# Fitting a minibinder to the sheet of a DUF5680 protein

An exposed β-sheet poses an awkward chemical problem. At this site, leucines and aromatic rings lie right beside an arginine, a glutamate and a lysine, so a binder has to cover a greasy surface while accommodating charges of both signs. The target is a DUF5680 domain-containing protein from Faecalibacillus intestinalis, and the binder is a 94-residue miniprotein that meets it with a sheet of its own.

Target sequence: MSELACFLVKAKKATYANKTNKVNSSRKESHDYSYQENNYTYLDSFFGAENFSGQEIVYKDEKPCWSMNYYGRVIEENFNGDFLKEALLQVDEELPFRGPLFYQKGEYLYLLRIQGKIDFFQGVEEIYYQTYKVYEGFIQGGIVK

Starting binder: DREERVREELEEGAEFLEEEGLFDSIYKIKTGYAFYNEERDQKLVLFISEEGDDYYYVFHYIKNDRIVRKIKIRDDDLEKFREGLEEIYEAVKR

Folding the sequences together gives this model.
């Protein structure tokens, strides 16, 4: 479990949120990212931009062992995609899913609530601009056997 | 030392809010707390903001997808911090 959380943090900081390690689409019009370290491989694949749907999966020794599904949507025009990426870069081993419990910069506030743990969880992330919610995302996942 | 005292005051404030039983879940990290009441659609974020050489206690109270209270208090103004806790308590209870 801690080994998986450590790998997830590295992978998430090395892919979408850091605008690196993009790979060829695995499905028509998907956006794909990959990261590999030792016997672990991380894949992230999603569709869309303002409304998006995707999945992360981790392989250990070439066998799938963990997954997270997600759906996100921009609600208001003041959404800032760079702010979301900054929040996602704050991921750590105690909360290795998306961003931190909260993150504030300027007039933007990111919140994340997770129910469960790395082996089975669900959660919601939100972004507020000034006083209004401008983005929400939903996640769920856990161990794959 | 100053950072440690600020964290202790934040913790005491969070314990006050927790003991009032207004939230169904509470999450903690080094710099703050997030409180939730899902049935009433209430969220409260209470944390320390470090800005240059200054520390601030910050409250964001969110209801029905809108931040309805924002309170920011310098760490040396404990009277205002306690007034802020009471203000948040009354707003959440209402």
């Amino acid at each position: 479990m801690s080994e998986l959380a450590c790998f997830l943090v590295k992978a998430k900081k090395a892919t979408y949120a850091n605008k690196t390690n993009k790979v060829n689409s695995s499905r028509k019009e998907s956006h794909d990212y990959s990261y590999q370290e030792n016997n672990y491989t991380y894949l992230d694949s999603f569709f869309g931009a303002e409304n998006f749907s995707g999945q992360e999966i981790v392989y250990k020794d070439e066998k799938p062992c963990w997954s997270m599904n997600y759906y996100g949507r921009v609600i208001e025009e003041n959404f800032n995609g760079d702010f979301l990426k900054e929040a996602l870069l704050q991921v750590d081993e105690e909360l290795p899913f998306r961003g931190p419990l909260f993150y504030q910069k300027g007039e933007y506030l990111y919140l994340l609530r997770i129910q469960g743990k790395i082996d089975f969880f669900q959660g919601v992330e939100e972004i507020y601009y000034q006083t209004y919610k401008v983005y929400e995302g939903f996640i769920q996942g856990g161990i794959v056997k | 030392d100053r950072e440690e005292r600020v964290r202790e005051e934040l913790e005491e404030g969070a314990e006050f809010l927790e003991e009032e039983g207004l939230f169904d879940s509470i999450y903690k990290i080094k710099t703050g707390y997030a409180f939730y009441n899902e049935e009433r659609d209430q969220k409260l974020v209470l944390f320390i903001s470090e800005e240059g050489d200054d520390y601030y206690y910050v409250f964001h109270y969110i209801k029905n997808d809108r931040i309805v209270r924002k309170i920011k208090i310098r760490d040396d103004d404990l009277e205002k911090f306690r007034e802020g806790l009471e203000e948040i308590y009354e707003a959440v209870k209402r």

Every structure here is a model, and every binding call is a prediction from the modeled interface, never a measurement. Each design mutates the running best, initially the starting binder, and is compared with it. Mutated positions always belong to the binder.

## Y36K

Y36, on the binder's second strand, lies against the target's R113. The predicted verdict on Y36K is greatly reduced binding. No reliable pose emerges, so there are no new contacts to read, but a lysine beside that arginine plausibly replaces packing with repulsion.

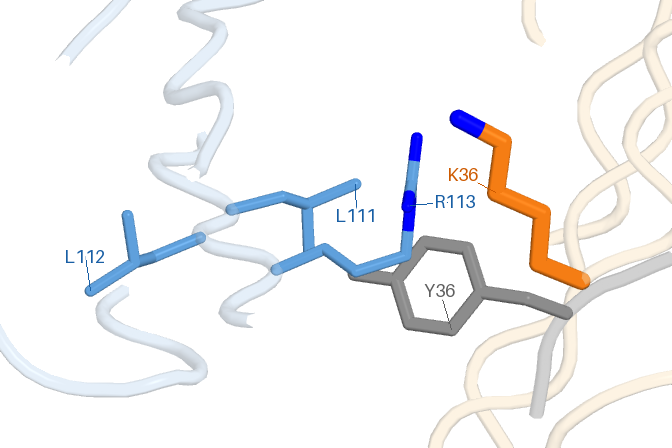
Y36K near the target's L111, L112 and R113, with the old side chain gray, the new one orange and target residues blue. Throughout, dashed lines are the polar contacts of just the one model drawn; the text counts only contacts that most of the models share.

## Y36F/I62V

Y36 covers the target's R113, and I62, on strand 4, touches its Y128. Following Y36F/I62V, the modeled complex is far less stable. Both replacements keep their partners and binder E38 gains a hydrogen bond to target Q115, but binder D24 and Y27 lose hold of R113. Either the missing hydroxyl or the shorter side chain could be responsible.

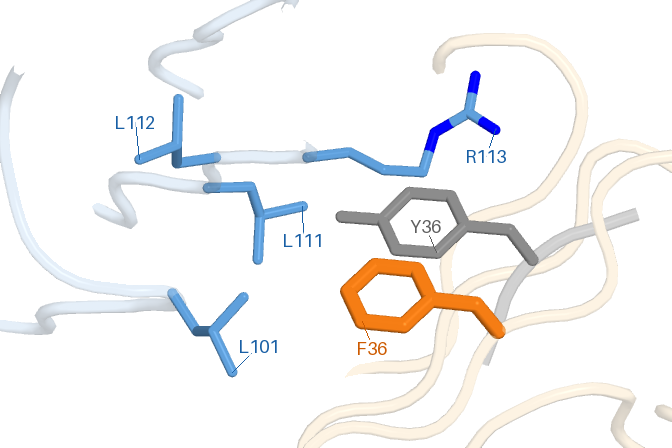
Y36F beside the target's L101, L111, L112 and R113.

## H60K/R66K

H60, on strand 4, hydrogen-bonds to the target's Q104 and touches its L109, while R66, on strand 5, rests on its Y132. Under H60K/R66K, the interaction is predicted to be strongly disfavored. The model finds no dependable placement. A charge beside L109 could be costly, but this design cannot separate the mutations.

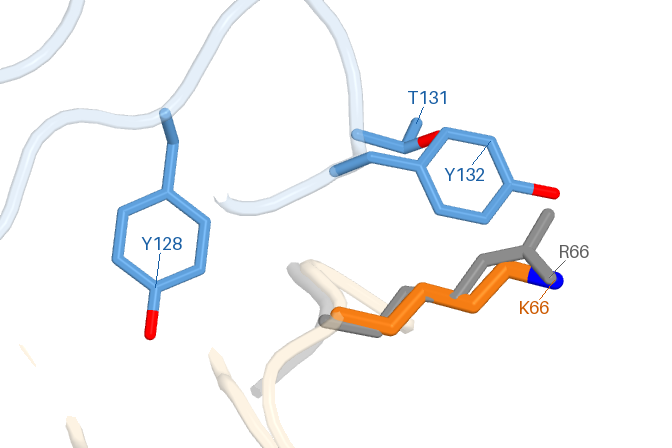
R66K with the target's Y128, T131 and Y132.

## V45E

V45, on strand 3, nestles against the target's F102 and L111. V45E sends predicted affinity sharply down. The glutamate keeps L111 but loses F102, and the binder shifts, breaking the links from its D24 and S25 to target R113. Burying a carboxylate in a hydrophobic patch is the likely cost.

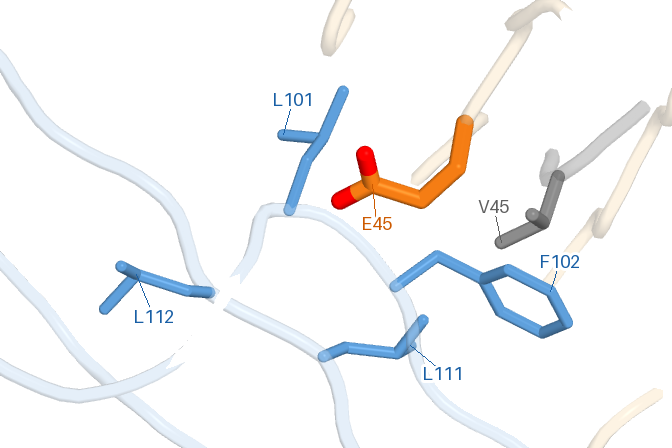
V45E among the target's L101, F102, L111 and L112.

## Y27K

Y27, on strand 1, lies against the target's L101 and R113 and hydrogen-bonds to R113 and the I114 backbone. If Y27K is introduced, binding is expected to weaken. Lysine retains only L101, and binder D24 loses its salt bridge to R113, although binder Y36 gains a bond to the target's L112 backbone. Lysine probably lacks the flat shape and hydrogen-bonding geometry that suit this spot.

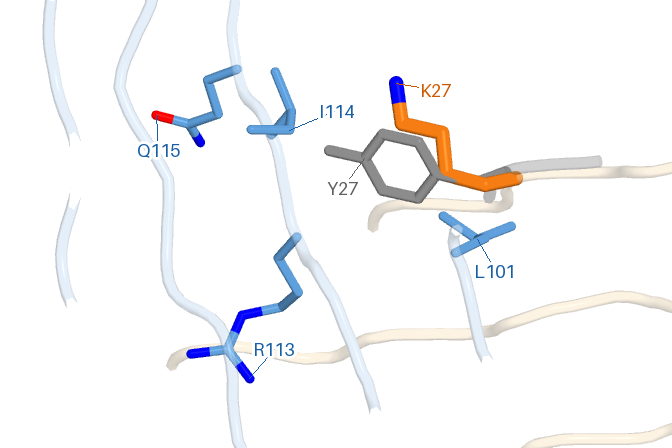
Y27K near the target's L101, R113, I114 and Q115.

## I29M/K43E

I29, on strand 1, touches the target's L101 and F102. K43, on strand 3, forms a salt bridge with its E126 and a hydrogen bond with its Y128. The computed verdict on I29M/K43E is much weaker binding.

M29 trades F102 for L95. E43 pairs with R113 but sits near the like-charged E126, while binder D24, S25 and Y27 lose their polar bonds to R113. The charge reversal is a plausible culprit, though methionine may contribute.

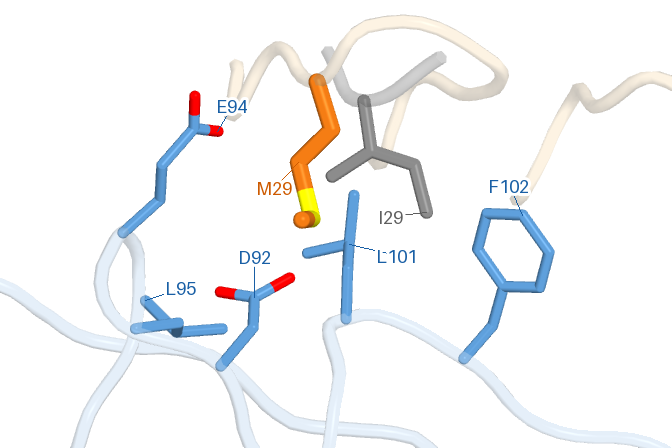
I29M beside the target's L95, L101 and F102.

## H60Y

Histidine 60 bonds to the target's Q104 and leans on its L109. Following H60Y, the complex is predicted to be more stable. Tyrosine gives up the hydrogen bond and lies against both residues, suggesting that broader coverage is worth more here than that polar contact. This design becomes the running best.

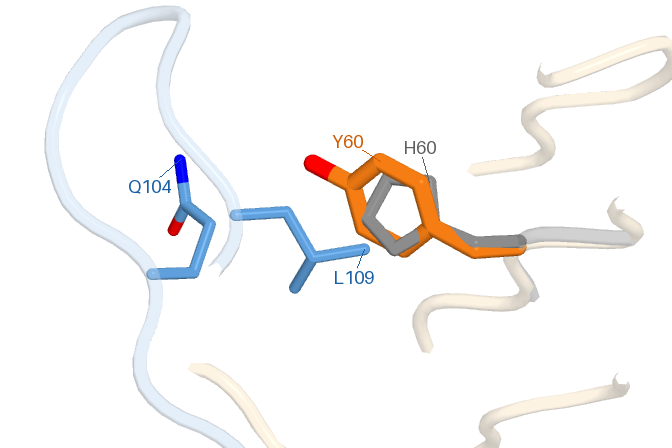
H60Y against the target's Q104 and L109.

## S49K

S49, on strand 3, has no lasting contact with the target. Under S49K, the modeled interaction is essentially unaffected. Lysine reaches both the backbone and side chain of target Q104, but those hydrogen bonds may only repay the cost of displacing water and restraining a flexible chain. Serine stays.

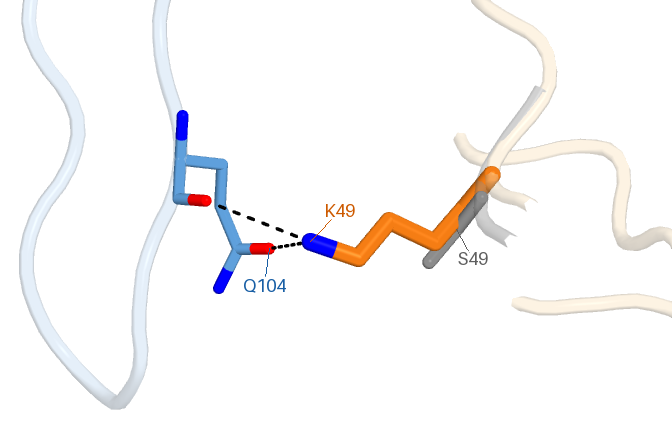
S49K near the target's Q104.

## I67V

I67, on strand 5, touches the target's Y128 and T131 and shares a backbone hydrogen bond with T131. Predicted affinity stays roughly flat with I67V. Valine, also β-branched, preserves all these contacts, so the extra carbon appears dispensable. The running best is unchanged.

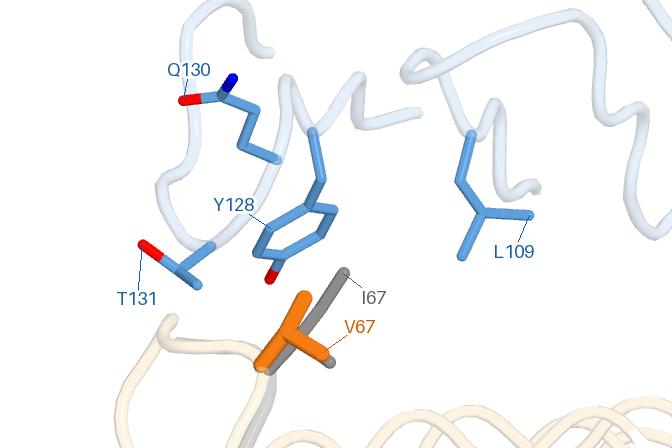
I67V among the target's L109, Y128, Q130 and T131.

## I29T/Y60Q

I29 contacts the target's L101 and F102, and Y60 covers its Q104 and L109. If I29T/Y60Q is introduced, predicted binding weakens. Threonine keeps only L101, while glutamine hydrogen-bonds to Q104 and leaves L109. Losing the ring would fit the H60Y result, but neither mutation is isolated here.

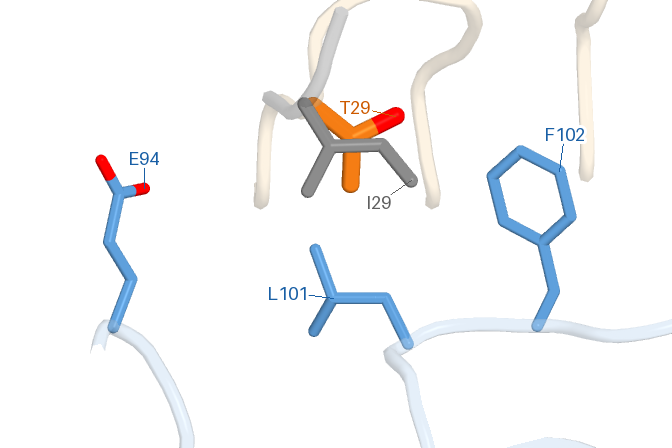
I29T near the target's E94, L101 and F102.

## Y27E

In the running best, Y27 touches the target's L101 and R113 and bonds to its I114 backbone. The predicted verdict on Y27E is reduced binding. Like lysine, glutamate keeps only L101, and it forms no salt bridge with R113. Since both charges do poorly, shape and reach probably matter more than sign.

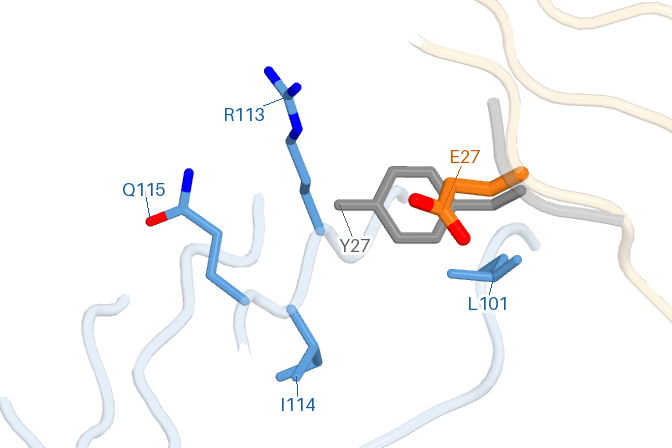
Y27E beside the target's L101, R113, I114 and Q115.

## A34R

A34, on strand 2, tucks against the target's L101. Following A34R, the computed complex is far less stable. Arginine reaches L111 and pairs with E126, and binder K30 gains a salt bridge to target E94. But R34 also crowds the positive R113, and binder Y27 loses L101 and I114. Bulk and repulsion seem to outweigh the new ion pairs.

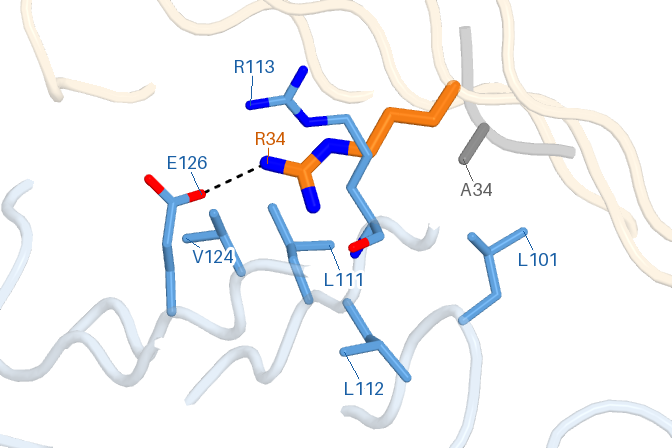
A34R among the target's L101, L111, R113 and E126.

## R66K

In the running best, R66 hydrogen-bonds to the target's T131. Under R66K, the predicted interaction is about as favorable as before. Lysine rests on T131 and Y132, apparently a fair exchange, and arginine stays. This points to H60K as the trouble in the earlier pair, although the background differs.

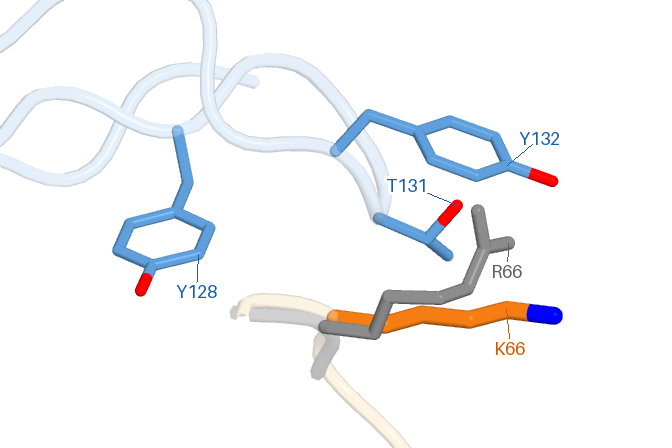
R66K alongside the target's Y128, T131 and Y132.

## E9V/F47Y

E9, on the first helix, makes no steady target contact, while F47, on strand 3, meets the target's F102 and Q104. E9V/F47Y leaves expected affinity about level. V9 stays clear of the target, Y47 keeps only F102, and binder V45 loses target L111. Retaining a ring against F102 may be enough. Neither mutation is kept.

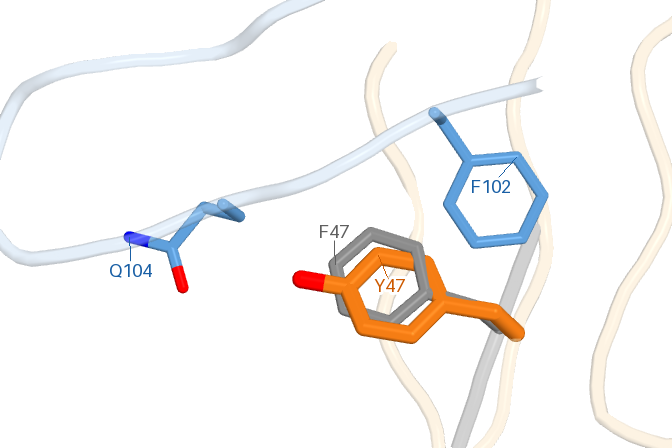
F47Y with the target's F102 and Q104.

## E38D/I67V

E38, in a loop, forms a salt bridge with the target's R113, and I67 sits against its Y128 and T131. If E38D/I67V is introduced, binding is predicted to improve.

Both replacements keep their contacts, and binder Y27 loses its bond to the target's I114 backbone, so the contacts do not explain the gain. I67V alone made little difference, which implicates E38D or the combination. Perhaps the shorter acid holds R113 with less flexibility. Both mutations join the running best.

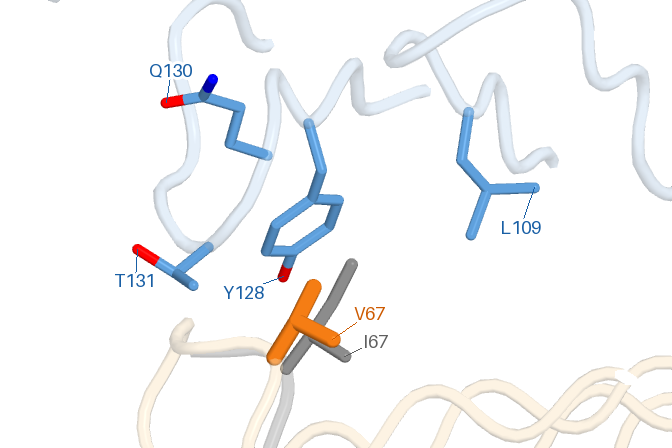
I67V near the target's L109, Y128, Q130 and T131.

## Y27R

Y27 now lies against the target's L101 and R113, with a hydrogen bond to R113. The modeled verdict on Y27R is essentially unchanged binding. Arginine keeps L101 and bonds to the I114 backbone, despite the like charge of R113 nearby. Its long reach and flat tip may stand in for tyrosine better than lysine or glutamate did, though those had different backgrounds. Tyrosine stays.

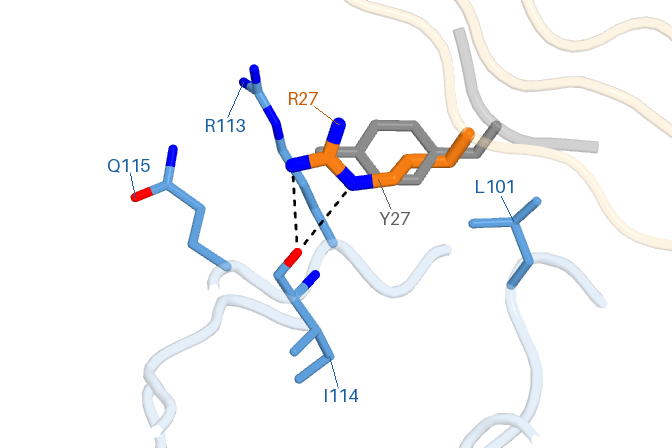
Y27R beside the target's L101, R113, I114 and Q115.

## I29S

I29 still rests on the target's L101 and F102. Following I29S, the predicted complex is more stable. Serine only grazes those residues, so the contacts offer no clear explanation. A small side chain might let the sheets settle together, and the earlier methionine and threonine designs cannot test that idea because each carried another mutation. I29S enters the running best.

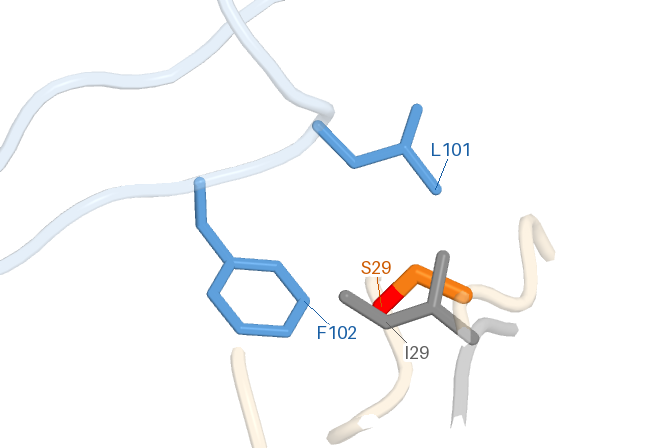
I29S near the target's L101 and F102.

## L17M

L17, on the first helix, has no persistent target contact. Under L17M, the interaction is expected to be largely unaffected. Methionine also stays away from the target, which fits a conservative swap outside the interface. Leucine stays.

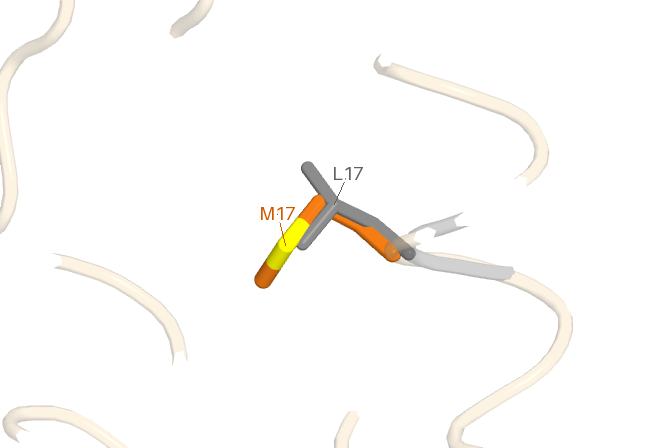
L17M, with no target residue close enough to draw.

## What this target wants

The best design overall carries I29S/E38D/H60Y/I67V. It has a confidently modeled interface and is predicted to bind far better than the starting binder.

Final binder: DREERVREELEEGAEFLEEEGLFDSIYKSKTGYAFYNDERDQKLVLFISEEGDDYYYVFYYIKNDRVVRKIKIRDDDLEKFREGLEEIYEAVKR

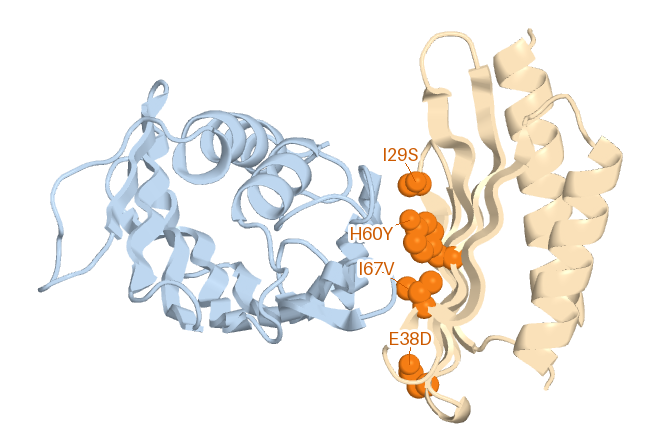
The final complex, with the target pale blue, the binder pale orange and the mutated side chains as orange spheres.

The predictions favor an uncharged center. Binder V45 and F47 cover the target's F102, L111 and Q104, and an aromatic ring at 60 spans its Q104 and L109. Binder I62 and V67 meet target Y128, with isoleucine or valine both serving at 67, where the backbone bonds to T131.

Around the target's R113, they favor tyrosines at binder positions 27 and 36, a hydrogen bond from S25 and an acid at 38, probably aspartate. Arginine is tolerated at 27. Binder K43 complements target E126, and D65 pairs with target K133. Near target L101, small side chains do well: serine at 29 and alanine at 34.

The models argue against glutamate at 45, lysine at 36, arginine at 34, and lysine or glutamate at 27. Lysine at 60 and an acid at 43 are also suspect, though each appears only alongside another mutation. Extra hydrogen bonds or salt bridges do not by themselves raise predicted affinity, and designs that loosen the binder's hold on R113 often fare worse.